# A minibinder against an actinomycete cyclase

The starting design was a 67-residue minibinder modelled against a cyclase from Actinomycetes. It laid its fourth strand alongside a target strand, with its second helix against the target's chain termini on one side and a loop against a helical stretch on the other. All structures and shifts in binding described here came from computation, and none was checked by experiment.

Target sequence: MFALQIEHAVKDFDMWKAVFDRDPADRAGSGVVAYRIGRPVEDEKYIVVELDFERRDQAEAFLAKLRSSVWDSPDVAPALAGSPQTRVIELVR

Starting binder sequence: FARLRRRAREAGIRAVVRATRAPNGRPRYPVLFTGRRRDGRPMYQEYTFNRNLSDDEIDIALARLAR

Modelled complex:
């Protein structure tokens, strides 16, 4: 399994979470098996998300979709602040 | 999700599974995991699953929670 790790600032957490829950990029249809959301304990205007995939190519394709269809669109991602930091990792036991 | 709950319990982790739907109608399974970390601090973590997991996927998920 592989994970896409995402972190970035947000203008407002609840505003961001409402869009995330609406799922404009269709996580399940993109091969996301599971995900988790966090915030730094010292910074509630910042999110950390990890999304799990069976294959590396699914993770990379979903990242490209987020860049082109979500993060570049202020109408879709109005709560986005700053530039997202991302990493694809292989999950090990 | 019986396997996930059983495997979590064997690792000392409680898993509470809910069934719901995304706005696009796809099923969602938020799972709240509770337990103790290795240093004894309480652990609370929610994973949202879009499907049931294989045994290997369960092993990976639980290993990450136990850290």
């Amino acid at each position: 399994m592989f994970a896409l790790q995402i972190e970035h600032a947000v203008k407002d957490f609840d505003m961001w979470k409402a869009v995330f829950d609406r799922d404009p990029a269709d996580r399940a249809g993109s091969g996301v098996v599971a995900y988790r959301i966090g915030r730094p304990v010292e910074d509630e205007k910042y999110i950390v998300v990890e999304l799990d995939f069976e294959r590396r190519d699914q993770a990379e394709a979903f990242l490209a979709k987020l860049r082109s269809s979500v993060w570049d669109s202020p109408d879709v991602a109005p709560a986005l602040a700053g530039s997202p930091q991302t990493r694809v990792i292989e999950l090990v036991r | 999700f019986a396997r996930l709950r059983r495997r979590a319990r064997e690792a000392g982790i409680r898993a509470v599974v809910r069934a719901t739907r995304a706005p696009n109608g796809r099923p969602r399974y938020p799972v709240l995991f509770t337990g103790r970390r290795r240093d004894g601090r309480p652990m609370y973590q929610e994973y949202t699953f879009n499907r049931n997991l294989s045994d290997d996927e369960i092993d990976i998920a639980l290993a990450r929670l136990a850290r």

Backbone hydrogen bonds joined binder T48 to target Y35 and binder N50 to target V33. Between them, binder F49 covered target A34. The binder's helix rested on target M1, L91 and R93, while binder P23, N24, R26 and R28 met the target segment from D21 to A28.

Each variant was compared with the parent sequence, meaning the best design up to that point. Below, residues belong to the binder unless assigned to the target.

## The paired strand and neighbouring loops

The first variant combined Y47I and F49L, replacing strand aromatics that lay against target R36 and A34, respectively. It underperformed in silico and was set aside. No reliable bound arrangement emerged. The smaller aliphatic side chains may have covered the target strand less well, but their separate effects are unknown.

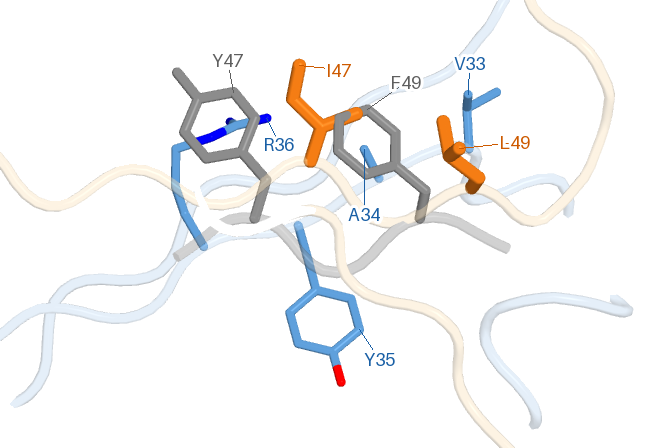
Y47I and F49L are overlaid on the parent's pose, with old side chains gray, new ones orange, and target V33, A34, Y35 and R36 blue. The close-ups each come from a single predicted structure, whose polar contacts are dashed; a bond that most other predictions lack is treated as absent in the text.

P23V and F49A changed a loop proline touching target R22 and the ring over target A34. The pair was predicted to destabilize the complex, so the starting design remained the parent. Again the binder could not be placed with confidence. Alanine offers little packing surface and losing proline can loosen a loop, so either could have contributed.

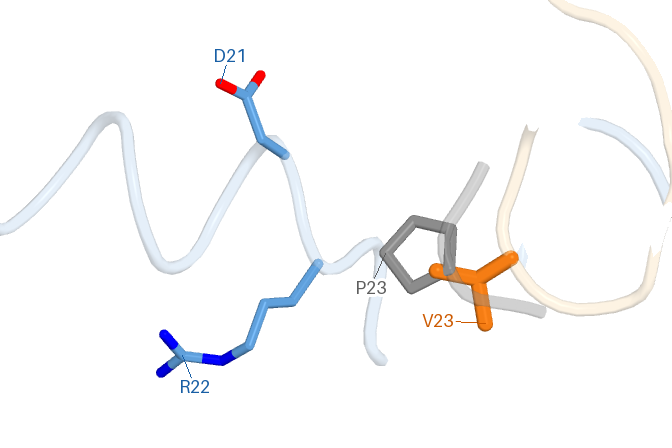
P23V is shown with target D21 and R22.

N50Y altered the residue just past the strand, where asparagine touched target A28 and hydrogen-bonded to the backbones of target V32 and V33. This variant was predicted to bind far more tightly and became the parent sequence. Tyrosine kept the backbone bond to target V33, added a hydrogen bond to target R27, and packed against target R27, A28, V32 and Y35. Nearby, R28 switched its hydrogen bond from target D21 to target Y35, and R26 lost its salt bridge to target D26. The ring probably filled a hollow between the target's helix and strand that asparagine was too small to occupy, while still offering a polar group.

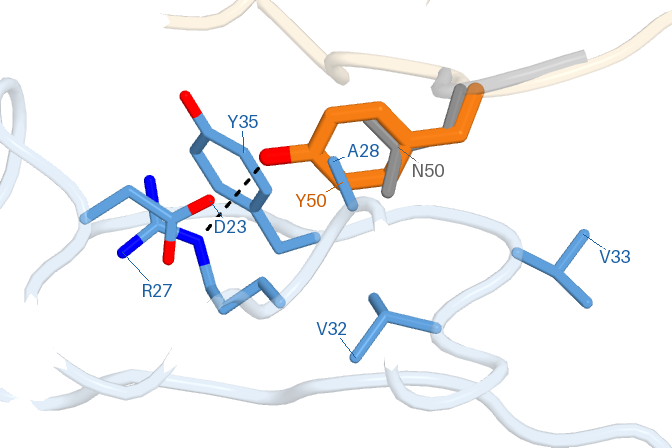
N50Y is shown among target D23, R27, A28, V32, V33 and Y35.

Next, R26H replaced an arginine resting on target A28 and G29, and Y50M replaced the tyrosine bonded to target R27. The variant underperformed in silico and was dropped. Methionine retained broad packing but lacked that hydrogen bond, and histidine reached only target A28. This suggests that nonpolar bulk cannot fully replace tyrosine, although the histidine may share the cost.

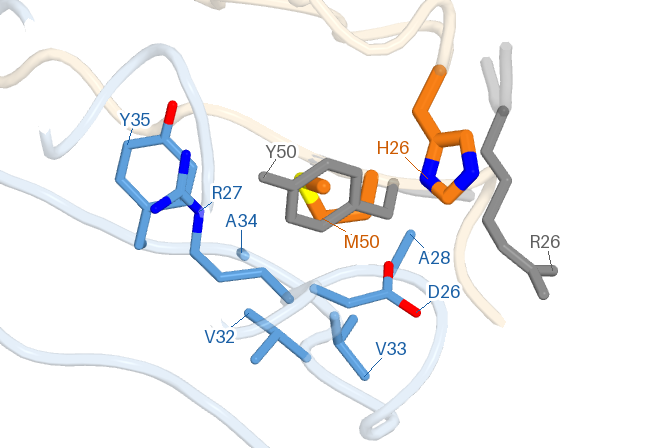
Y50M and R26H are shown with target D26, R27, A28 and V32 through Y35.

L53F enlarged a loop leucine that only grazed target V33. Predicted binding was much weaker, and leucine stayed. The model gave no dependable placement to inspect. Since leucine contributed so little direct contact, the ring may have crowded the interface or disturbed the turn into the binder's helix.

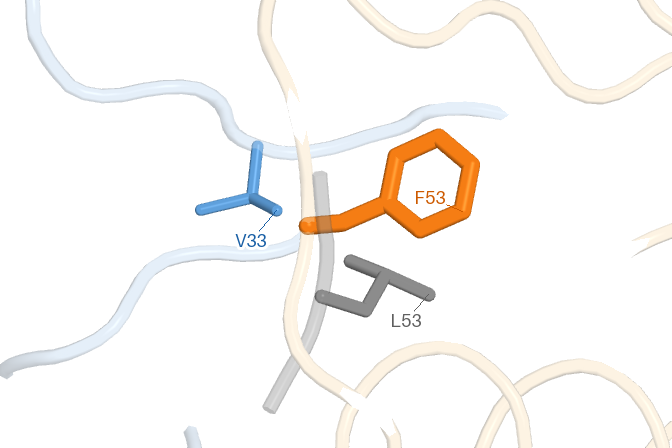
L53F is shown beside target V33.

F49L was then paired with A61V, changing the ring over target A34 and a helix alanine with no lasting target contact. Together they were predicted to stabilize the complex, and both were carried forward. Leucine still covered target A34, valine brushed target M1, and R26 regained its salt bridge to target D26. Leucine was thus tolerated at position 49 in this setting. Valine may have improved packing near the helix, but neither mutation can be credited alone.

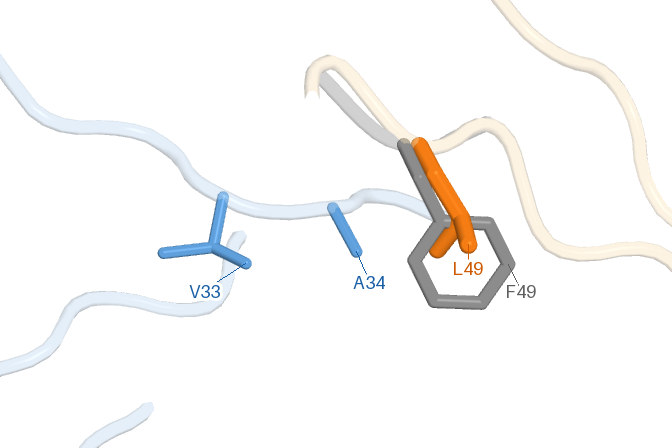
F49L is shown with target V33 and A34.

On that parent, P23R replaced the proline against target D21 and R22, while Y50N removed the ring lodged between target R27 and Y35. The variant was predicted to bind more weakly and was not kept. Asparagine fell back to its original sparse contacts, and R23 brought a positive charge close to target R22. Losing tyrosine was probably costly, given its earlier effect alone, and repulsion may have added to the penalty.

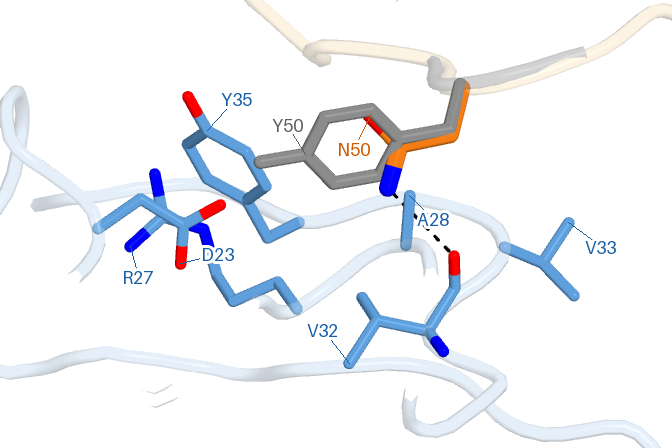
Y50N is shown with target D23, R27, A28, V32, V33 and Y35.

## The helix and the margins of the interface

A22Y and E57D changed an alanine in glancing contact with target D21 and a helix glutamate lying against target M1. This variant underperformed by a wide margin in silico, leaving the parent unchanged. Y22 packed against target Y35 and hydrogen-bonded to it, while D57 still touched target M1 but sat near the like-charged target E54. Repulsion, or strain from accommodating the tyrosine, may have outweighed the added contacts.

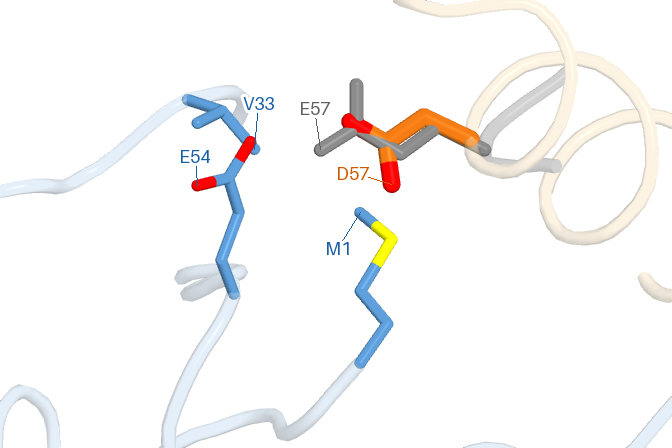
E57D is shown with target M1, V33 and E54.

Q45D replaced a strand glutamine that skimmed target R36, and R67L replaced the terminal arginine, which in this parent hydrogen-bonded to the backbone of target V92 and R93. The pair was predicted to destabilize the complex greatly and was discarded. D45 formed a salt bridge with target R36, but L67 made no persistent contact. The new ion pair may not have compensated for releasing the target's tail, or aspartate, a poor strand former, may itself have been harmful.

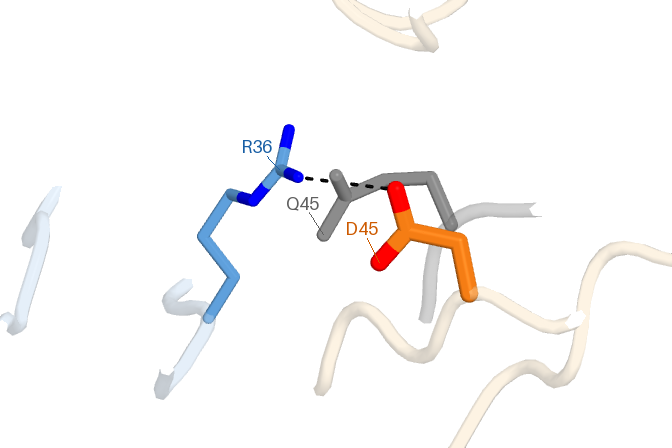
Q45D is shown next to target R36.

L49F restored phenylalanine where leucine covered target A34, and A66L changed a helix alanine that had no steady partner on the target. The variant outperformed its parent in silico and took its place. F49 packed on the same target alanine, and L66 remained out of steady contact. N24 recovered a hydrogen bond to target D26 as R26 lost its salt bridge there. These contacts do not clearly explain the gain. Fuller coverage by the ring and better packing within the binder are both possible.

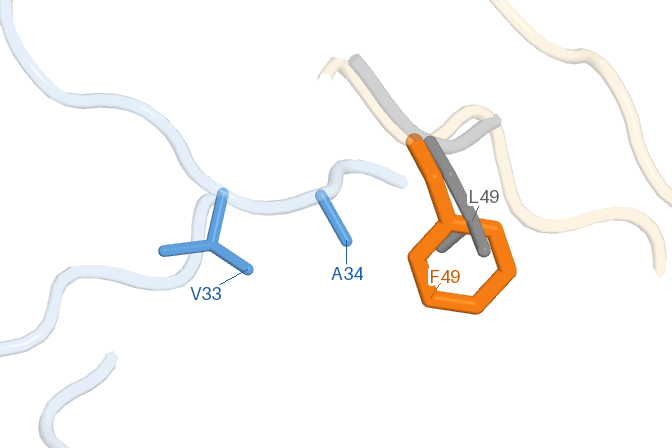
L49F is shown with target V33 and A34.

D56E lengthened an aspartate that formed a salt bridge with target R93. Predicted binding was essentially unchanged, and the parent was retained. The glutamate made no consistent target contact, which suggests that this bridge mattered little, perhaps because D59 also paired with target R93.

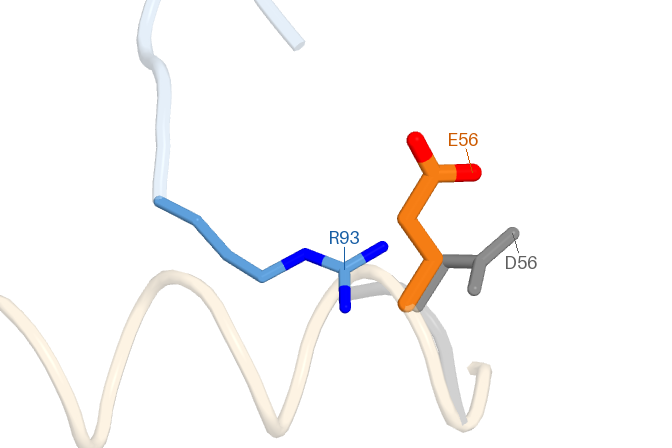
D56E is shown beside target R93.

E46P and L62I altered a strand glutamate lightly touching target Y35 and R36 and a helix leucine without a regular target contact. The variant performed about like its parent in silico and was not adopted. Proline just reached target R36, and isoleucine found no partner. Y47 gained a hydrogen bond to target R36 and R67 one to the backbone of target V92, while R64 lost its salt bridge to target E50. These peripheral changes may have been minor or may have cancelled out.

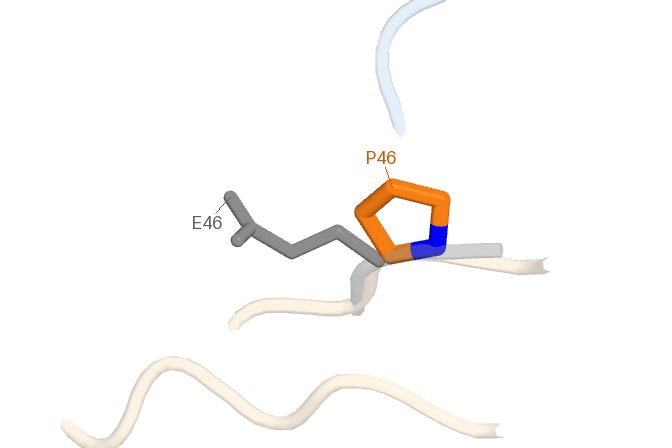
E46P is shown with no target residue near enough to be drawn.

## Around the target's central strand

R28V and Y50D replaced an arginine hydrogen-bonded to target Y35 and the tyrosine packed among target R27, A28, V32 and Y35. The variant was predicted to bind far more weakly and was rejected. No convincing complex was obtained. A short, charged aspartate probably suits that partly nonpolar hollow poorly, and valine cannot make the arginine's side-chain hydrogen bond.

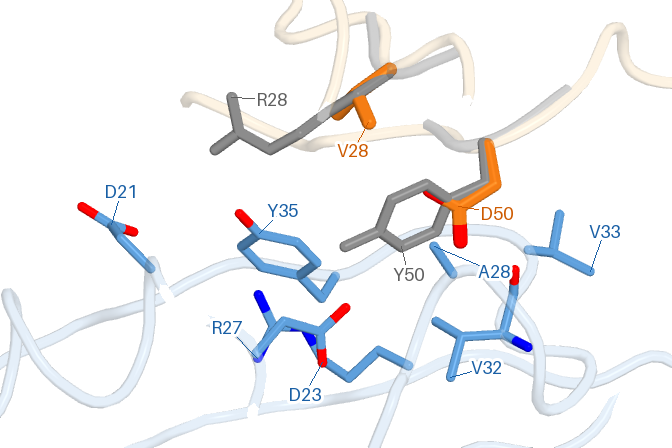
Y50D and R28V are overlaid on the parent's pose, with target D21, D23, R27, A28, V32, V33 and Y35.

F49V and Y50M exchanged the adjacent rings, one over target A34 and the other reaching target R27. The combination underperformed in silico, so both rings stayed. Valine made only faint contact with target V33 and A34. Methionine kept the backbone bond and much of the packing but lost target R27 altogether. Reduced strand coverage and the missing polar contact are both plausible causes.

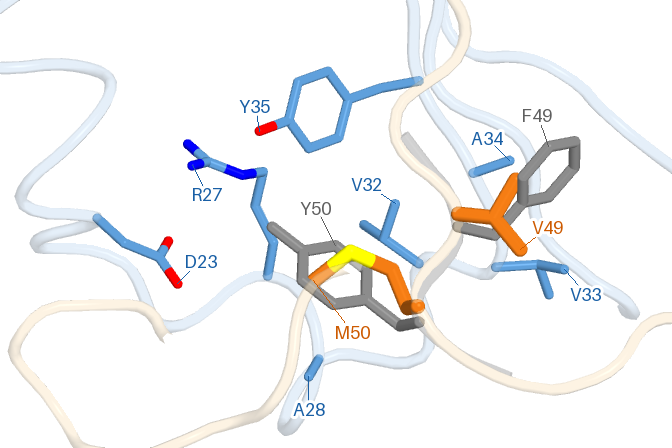
Y50M and F49V are shown with target D23, R27, A28 and V32 through Y35.

E57F replaced the helix glutamate that touched target M1 and lay close to the acidic target E54. It was predicted to destabilize the complex and was not retained. Phenylalanine removed the like-charge pairing and packed against target M1, V33 and D52, so the local contacts do not readily explain the result. A bulky ring may be unwelcome beside the charged target D52, or it may have shifted the binder, as rearranged contacts around P23 and N24 suggest.

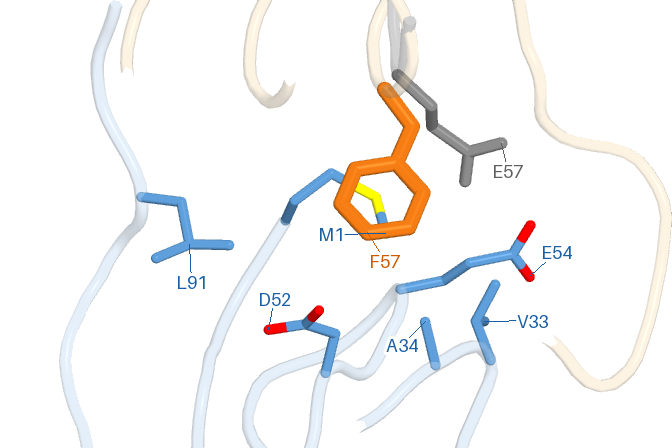
E57F is shown with target M1, V33, A34, D52, E54 and L91.

F49R and Y50R put arginines in place of the ring on target A34 and the ring between target R27 and Y35. Predicted binding fell sharply, and the parent sequence stood. The binder had no well-defined position on the target. Burying two charges against largely nonpolar surface would probably be expensive, especially with target R27 nearby.

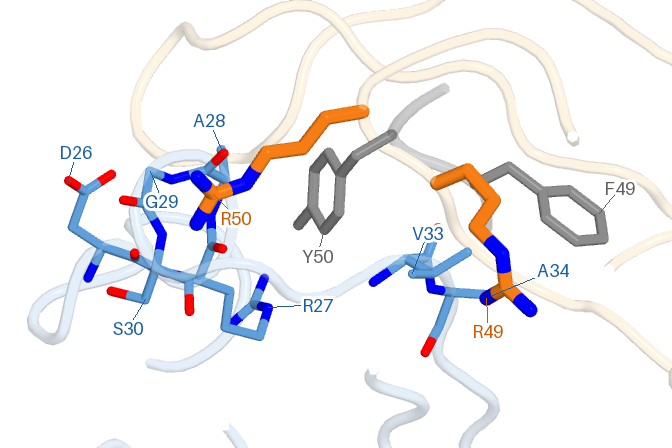
Y50R and F49R are overlaid on the parent's pose, with target D26 through S30, V33 and A34.

## The interface as a whole

The best design carried N50Y, A61V and A66L, with position 49 back at phenylalanine. It far outperformed the starting design in silico, and its interface was modelled with confidence.

Final binder sequence: FARLRRRAREAGIRAVVRATRAPNGRPRYPVLFTGRRRDGRPMYQEYTFYRNLSDDEIDIVLARLLR

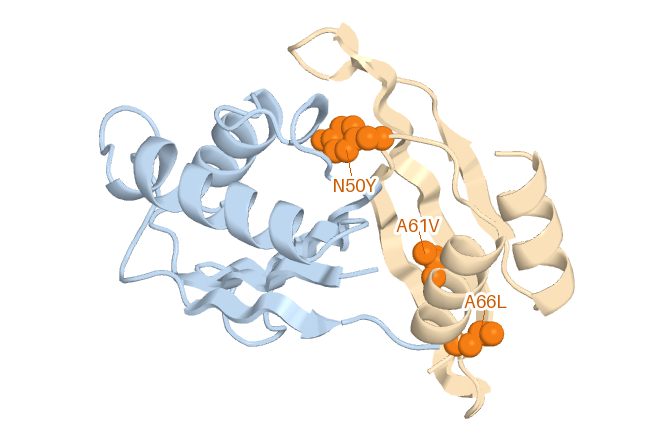
The final complex is shown with the target pale blue, the binder pale orange, and side chains that differ from the start as orange spheres.

The predictions favor a binder that pairs its backbone with target V33 and Y35 through positions 50 and 48, and places tyrosine at 50. That ring spans target R27, A28, V32 and Y35 and supplies a hydrogen bond, and it was the only mutation to improve predicted binding on its own. Every variant that removed it fared worse, though each also carried a second mutation. Position 49 appears to need a substantial hydrophobic side chain over target A34, either phenylalanine or leucine.

Around this core, the favored model keeps Y47 against target R36, R28 bonded to target Y35, P23 against target R22, I60 on target M1 and L91, and D59 paired with target R93. Valine at 61 and leucine at 66 were favorable in combination despite little direct contact, while positions 46, 56 and 62 tolerated the changes tried.

The predictions argue against small or charged residues at 49 and 50, and against phenylalanine in place of L53 or E57. They also discourage judging a mutation by its added contacts, since variants that gained a salt bridge, a hydrogen bond or extra packing at the margins could still be predicted to bind more weakly.